# A nanobody on the helical face of a Nocardia DUF4254 protein

The nanobody covers a mostly helical surface of a DUF4254 domain-containing protein from Nocardia, where small nonpolar side chains surround a tryptophan, with histidines to one side and aspartates to the other. Nothing here is measured: every structure and outcome is a prediction.

Target: MVGGQLLWYARDLAILHERRLVGRGGSIDTRPATVVEIERRRGELVMAIDDWVVRNVPQHRLGATLHTETIGAVIDRLAEASVRAHHALMTLDAHDDLLHSAWHHLAELADAYDDLVRDVLAGRRRLPEW

Starting nanobody: EVQLLESGGGLVQAGDSLRLSCAASGRTFSIIVVGWFRQAPGKEREFVAAISGFLGFTYYADSVKGRFTISRDNAKNTVYLQMNSLKPEDTAIYYCAALVNPDRPRVDDPRYYDYWGQGTQVTVSS

Backbone model:
């Protein structure tokens, strides 16, 4: 949906998810201050996505079914799933059930996102404003 | 429900560059990988490069690393294959393909790709 601004936010979210998953320098730095900073940055990006959606995506409320998550939350889930699927591909055996699960989960979320975007643009679904 | 259209093929000299395009339409957010494959006459279809649909992680066959670059223009739903330092052995029909719902994802295996373009011919003369 829409131009490159949302994809830049999604890429920034993915960087944060990668930092949580593997850390820098091969050793995971899980100090609470680092985790808190990552979570704060994710929250800011989710809010930026949601602000963008409010400004740029018209919504029709008559007859539209309410979707319970914001686009920012959905994109955050997509970014995390993408990072986990890539990491699994790079680190796990091709026969590992966790590799299959990670990629299947990503495919499900991508398909659901496409359906959500179509429905919102067609006026069949509406997004929360909370 | 994904449609793919390749363009940019042609006849070039060894050492030249060429850029292929793969324009996607339909349920494009469902695409989790776009791959480029090539097939020379009498040979099996071989993996060239792939890029993940959402975040752009890239994968390359050893034979093209350092010469080919796969990239994505998200605004246009288009994937590009920049081919530099072309060799006669790069002569083939180049296909783009989309992986949407894999059972076991192998980005380098054409059997796991769900949608295919019609192909574009690249011919590299010596």
């Amino acid at each position: 949906m829409v131009g490159g601004q949302l994809l830049w936010y999604a890429r920034d979210l993915a960087i944060l998810h990668e930092r949580r998953l593997v850390g820098r320098g091969g050793s995971i730095d899980t100090r609470p201050a680092t985790v808190v900073e990552i979570e704060r940055r994710r929250g800011e990006l989710v809010m930026a996505i949601d602000d963008w959606v409010v400004r740029n995506v018209p919504q029709h409320r008559l007859g539209a079914t309410l979707h319970t998550e914001t686009i920012g939350a959905v994109i955050d889930r997509l970014a995390e799933a993408s990072v986990r699927a890539h990491h699994a591909l790079m680190t796990l055996d091709a026969h590992d059930d966790l590799l299959h699960s990670a990629w299947h989960h990503l495919a499900e979320l991508a398909d659901a996102y496409d359906d959500l975007v179509r429905d919102v643009l067609a006026g069949r679904r509406r997004l929360p404003e909370w | 429900e994904v449609q793919l259209l390749e363009s940019g093929g042609g006849l070039v000299q060894a050492g030249d560059s060429l850029r292929l395009s793969c324009a996607a339409s339909g349920r494009t957010f469902s695409i989790i990988v776009v791959g480029w494959f090539r097939q020379a006459p009498g040979k099996e279809r071989e993996f060239v490069a792939a890029i993940s649909g959402f975040l752009g992680f890239t994968y390359y066959a050893d034979s093209v690393k350092g010469r080919f670059t796969i990239s994505r223009d998200n605004a246009k739903n288009t994937v590009y294959l920049q081919m530099n330092s072309l060799k006669p052995e790069d002569t083939a029909i180049y296909y783009c393909a989309a992986l949407v719902n894999p059972d076991r994802p192998r980005v380098d295996d054409p059997r796991y790709y769900d949608y295919w373009g019609q192909g574009t011919q690249v011919t590299v003369s010596s």

Numbering runs sequentially along each chain, without an antibody scheme. All edits are in the binder, and each round modifies the current lead, initially the starting nanobody.

## The aspartate patch and the histidine edge

Q: What happens when R27A and F29I in CDR1 join F57T in CDR2?

A: The design ranks worse and is set aside. Binder Arg27 loses the charge behind its salt bridges to target Asp114 and Asp115. The binder also gives up Phe29's ring, which lies against target Met1, Tyr113 and Asp114, and Phe57's, against target His86. The variant cannot be placed reliably, and no single edit can be blamed.

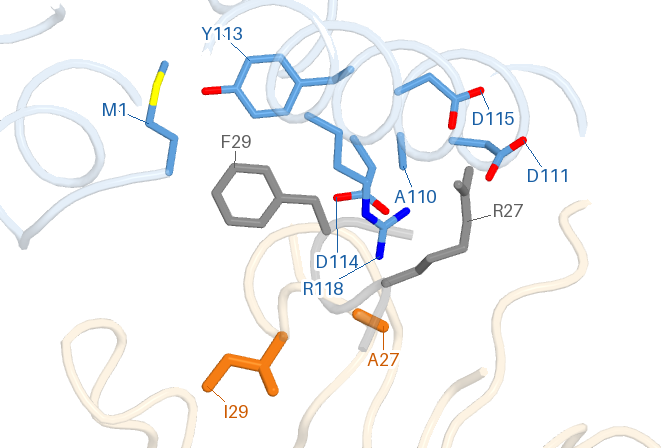
R27A and F29I overlaid on the earlier pose near target Tyr113, Asp114 and Asp115, with old side chains gray, new ones orange and target residues blue. Throughout, dashed lines are the polar contacts of just the one model drawn; the description keeps to bonds found in a majority of the models.

Q: Does one extra methylene in CDR3, V107I, matter?

A: It is predicted to be beneficial, and this becomes the current lead. Valine only grazes target Leu89, whereas isoleucine rests against it. The longer reach probably improves the nonpolar fit, although binder Phe29 loses touch with target Met1.

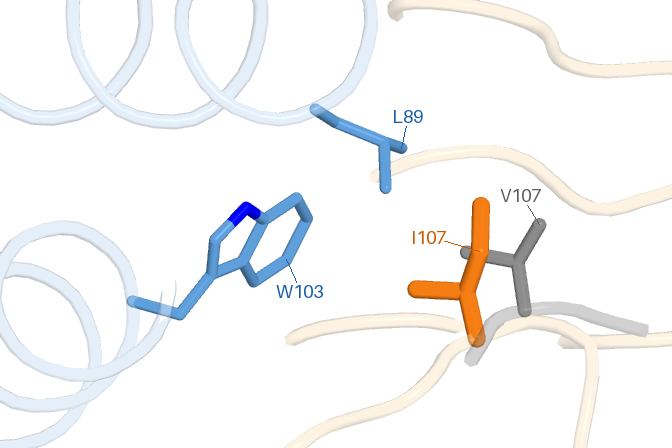
V107I beside target Leu89 and Trp103.

Q: How does S30D in CDR1 fare?

A: It brings a large predicted loss. In the current lead, the serine just brushes target Asp111 and Asp114. Another carboxylate there would plausibly be repelled, though no dependable pose emerges to show it.

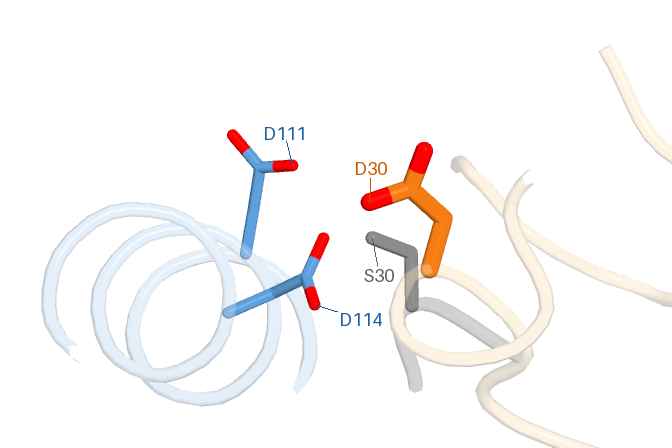
S30D overlaid on the earlier pose near target Asp111 and Asp114.

Q: And F57I, alone in CDR2?

A: The modelled interface deteriorates sharply, leaving the binder's position uncertain. Phenylalanine lies against target Val83 and His86. Isoleucine is also hydrophobic, so the flat ring is probably what suits this spot.

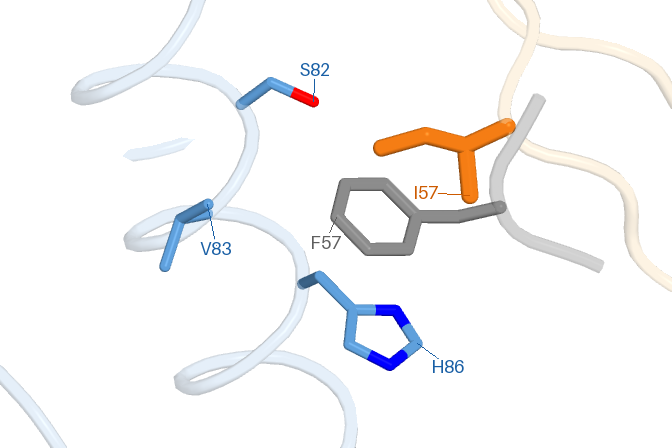
F57I beside target Val83 and His86.

Q: What follows from F29V, F54A and R106Q, one in each CDR?

A: The variant ranks far worse. In the current lead, binder Phe29 meets target Tyr113 and Asp114, Phe54 covers target Ala10 and Leu78, and Arg106 touches target Ala94. Removing two rings may leave hollows, but the edits are inseparable and the new pose is unreliable.

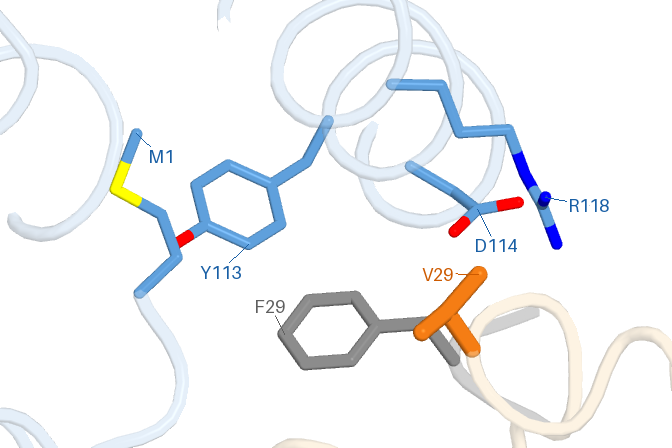
F29V overlaid on the earlier pose near target Tyr113 and Asp114.

## Around target His100 and Trp103

Q: What does a charge reversal in CDR3, D103K, do?

A: It gives a predicted gain and is carried forward. Both residues hydrogen-bond to target His100 through their backbone, so local contacts do not explain the result. Farther away, binder Arg27 settles against target Asp114, and Phe29 gains a backbone hydrogen bond to it.

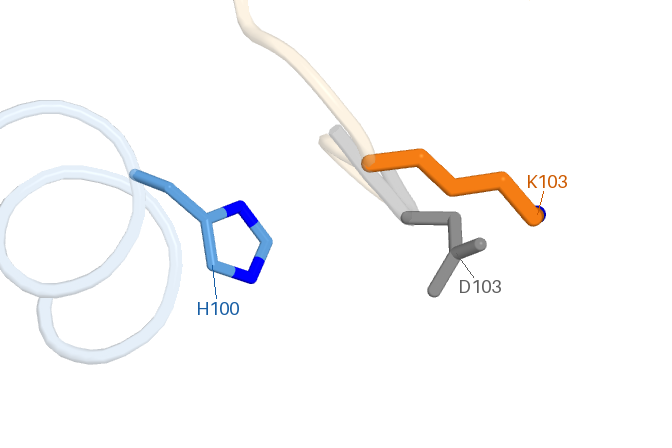
D103K beside target His100.

Q: What about S52E in CDR2, with P105L and R106T in CDR3?

A: The modelled interface improves, and all three enter the current lead. Binder Ser52 has no lasting contact, but glutamate hydrogen-bonds to target Ser82 and leans on target Trp103. Leu105 keeps proline's contact with that tryptophan while dropping target Leu99 and His100, and Thr106 gives up a faint touch on target Ala94. Binder Leu55 also picks up target Arg11. Glutamate's reach is a plausible contributor, but its effect is not isolated.

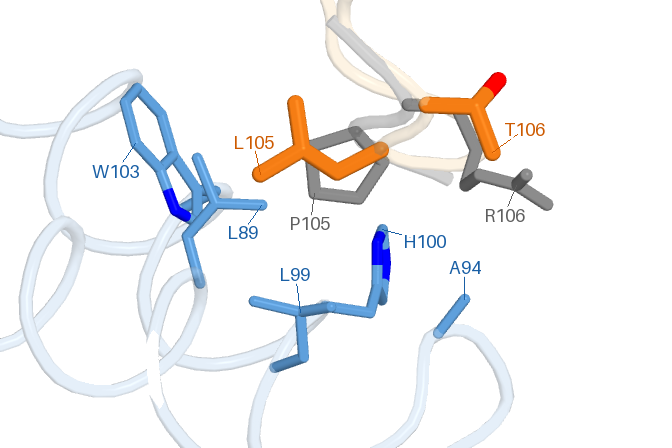
P105L and R106T near target Ala94, Leu99, His100 and Trp103.

## Across the three binding loops

Q: How do R27I and S30R in CDR1 combine with Y59F in CDR2?

A: They are predicted to be strongly deleterious, with no trustworthy pose. Binder Arg27 now forms salt bridges with target Asp111, Asp114 and Asp115, which isoleucine cannot do. Ser30 hydrogen-bonds to target Asp111, where arginine may be too bulky despite its complementary charge. Phe59 keeps a ring but lacks the hydroxyl that can hydrogen-bond to target His86.

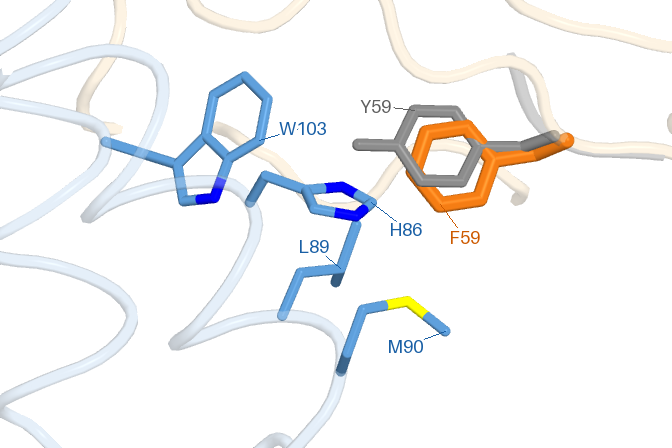
Y59F overlaid on the earlier pose near target His86, Leu89 and Met90.

Q: Where do V33L, E52R and L105Y, spanning the three CDRs, leave the design?

A: It ranks far worse, and its placement is unresolved. All three original side chains touch target Trp103, and all three replacements are larger, so crowding is a reasonable guess. Arginine also reverses the charge of the partner of target Ser82.

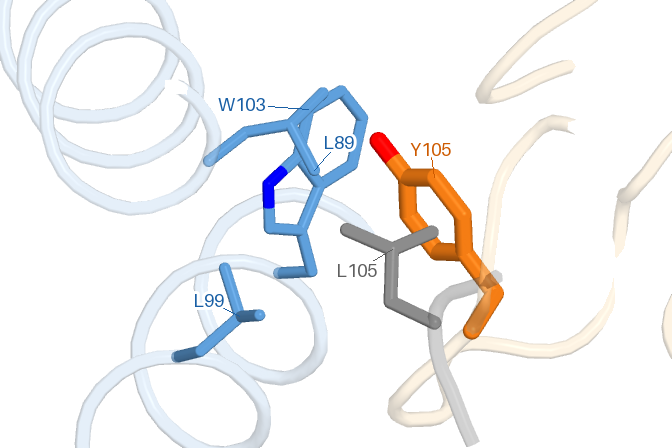
L105Y overlaid on the earlier pose near target Leu99 and Trp103.

Q: What comes of S30F in CDR1 with P102A and I107V in CDR3?

A: A large predicted loss, without a settled pose. Phenylalanine cannot replace serine's hydrogen bond to target Asp111. Binder Pro102 lies against target Trp103 and Ala107, its backbone bonded to target His100, and alanine may loosen that loop. I107V undoes the earlier gain at target Leu89.

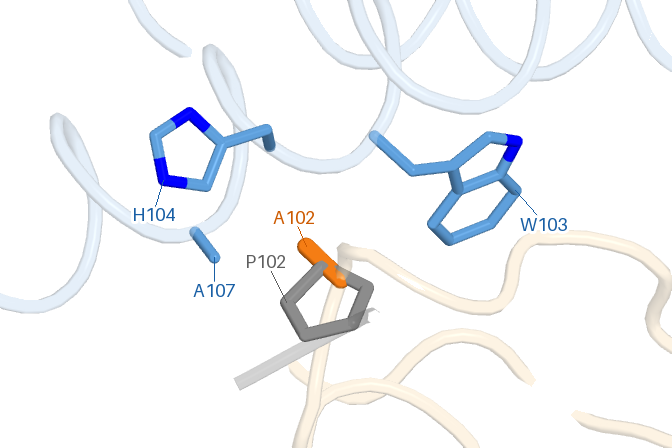
P102A beside target Trp103 and Ala107.

Q: Suppose I32K in CDR1 accompanies E52Y and Y59W in CDR2?

A: The modelled interface deteriorates badly, and no clear pose remains. Lysine brings charge to the spot where binder Ile32 meets target Trp103, Leu106 and Ala107. The bigger rings may disturb Glu52's hydrogen bond to target Ser82 and Tyr59's fit against target His86, Leu89 and Met90.

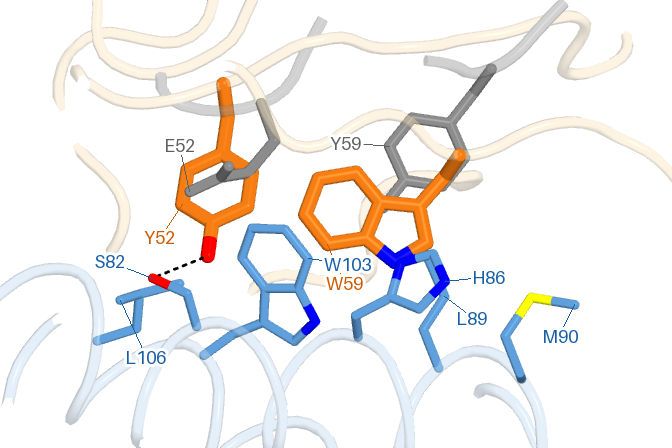
E52Y and Y59W near target Ser82, His86, Leu89, Met90 and Trp103.

Q: What of F54I in CDR2 with V100I and L105V in CDR3?

A: This set ranks worse. Binder Phe54 spans target Val2, Ala10, Leu78 and Ala79, while isoleucine keeps only Leu78 and adds Ser82. Position 100 still skims target Ala107, and 105 still meets target Trp103. Binder Ser30 gains a backbone hydrogen bond to target Asp114, but Arg27 loses one to the target Asp111 backbone, and Leu55 leaves target Arg11. Reduced coverage at 54 is a likely contributor.

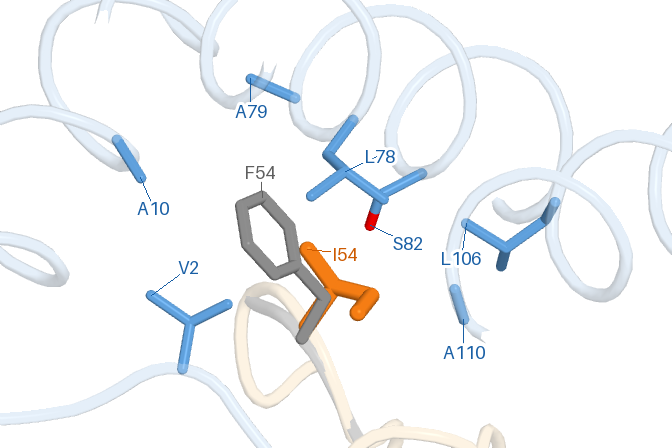
F54I near target Val2, Ala10, Leu78, Ala79 and Ser82.

Q: How do E52I and Y59L in CDR2 fare with L105M in CDR3?

A: Together they are predicted to be severely deleterious, and the pose is in doubt. The CDR2 edits remove the groups that hydrogen-bond to target Ser82 and His86, and methionine puts a more flexible chain beside target Trp103. Hydrophobic contact alone may be insufficient here.

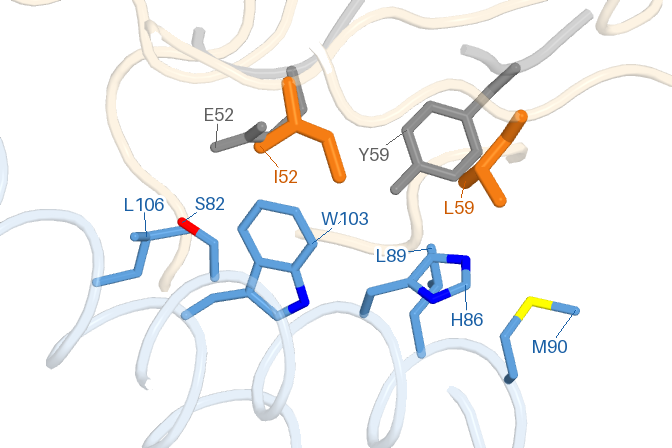
E52I and Y59L near target Ser82 and His86.

## CDR1 beside target Leu106 and Ala107

Q: What is the effect of I32D by itself?

A: It ranks far worse, with no convincing placement. Isoleucine nestles against target Trp103, Leu106 and Ala107. Aspartate offers less nonpolar surface and would probably pay to shed its water there.

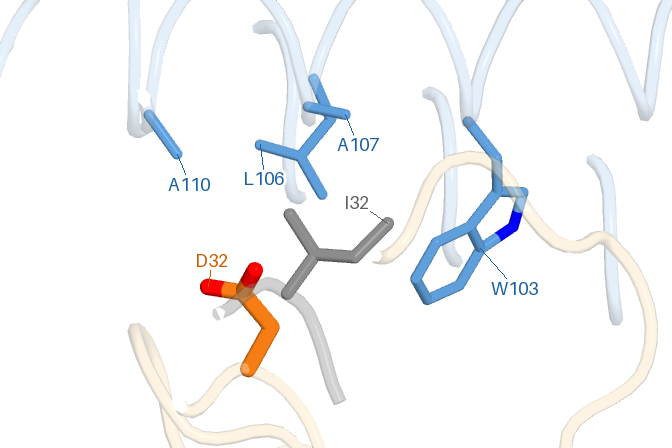
I32D beside target Trp103, Leu106 and Ala107.

Q: And I32P at the same position?

A: This also gives a large predicted loss. Proline retains only target Ala107. Binder Glu52 picks up target Leu106, but Arg27 and Phe29 lose hydrogen bonds to target Asp111 and Asp114, respectively. Since proline is uncharged, the position seems to need isoleucine's reach and shape as well as its nonpolar character.

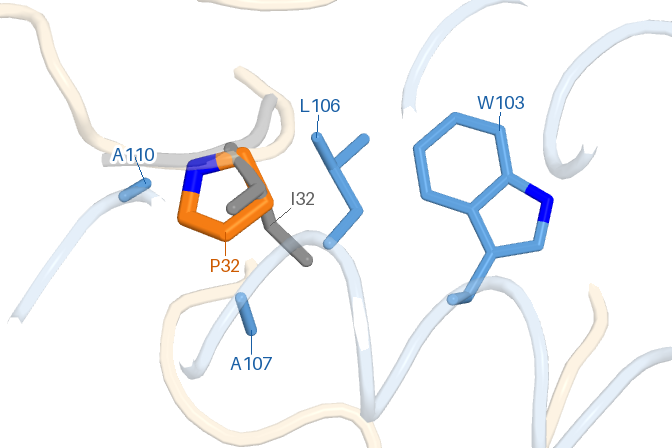
I32P beside target Trp103, Leu106 and Ala107.

## The whole interface

The best design carries S52E, D103K, P105L, R106T and V107I. It ranks far better than the start, with moderate confidence in its predicted interface.

Final nanobody: EVQLLESGGGLVQAGDSLRLSCAASGRTFSIIVVGWFRQAPGKEREFVAAIEGFLGFTYYADSVKGRFTISRDNAKNTVYLQMNSLKPEDTAIYYCAALVNPKRLTIDDPRYYDYWGQGTQVTVSS

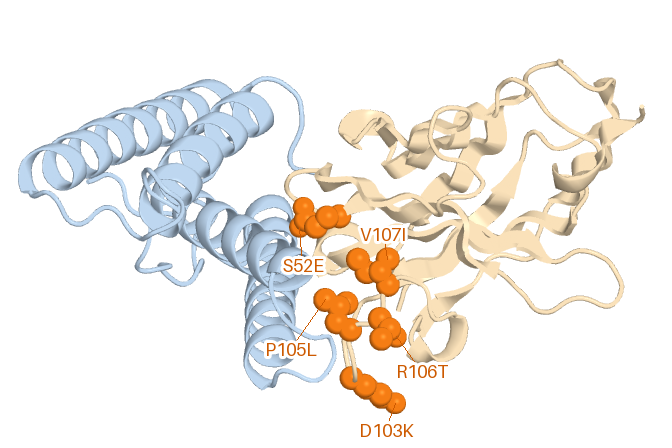
The final complex, with the target pale blue, the binder pale orange and side chains that differ from the start as orange spheres.

Single edits give the clearest guidance. The predictions favor binder Ile32 against target Trp103, Leu106 and Ala107, an aromatic ring at 57 against target His86, and isoleucine over valine at 107 against target Leu89. They also prefer lysine to aspartate at 103, for reasons that remain unclear.

Combined edits suggest, less firmly, keeping the binder's positive Arg27 and small, polar Ser30 at the target's aspartates, broad rings at 29 and 54, and Pro102 beside target Trp103. They also favor binder Glu52 and Tyr59, which pair hydrogen bonds to target Ser82 and His86 with close packing. The predictions argue against charge or proline at 32, acid or bulk at 30, shrinking the aromatic contacts, and enlarging several side chains around target Trp103 at once.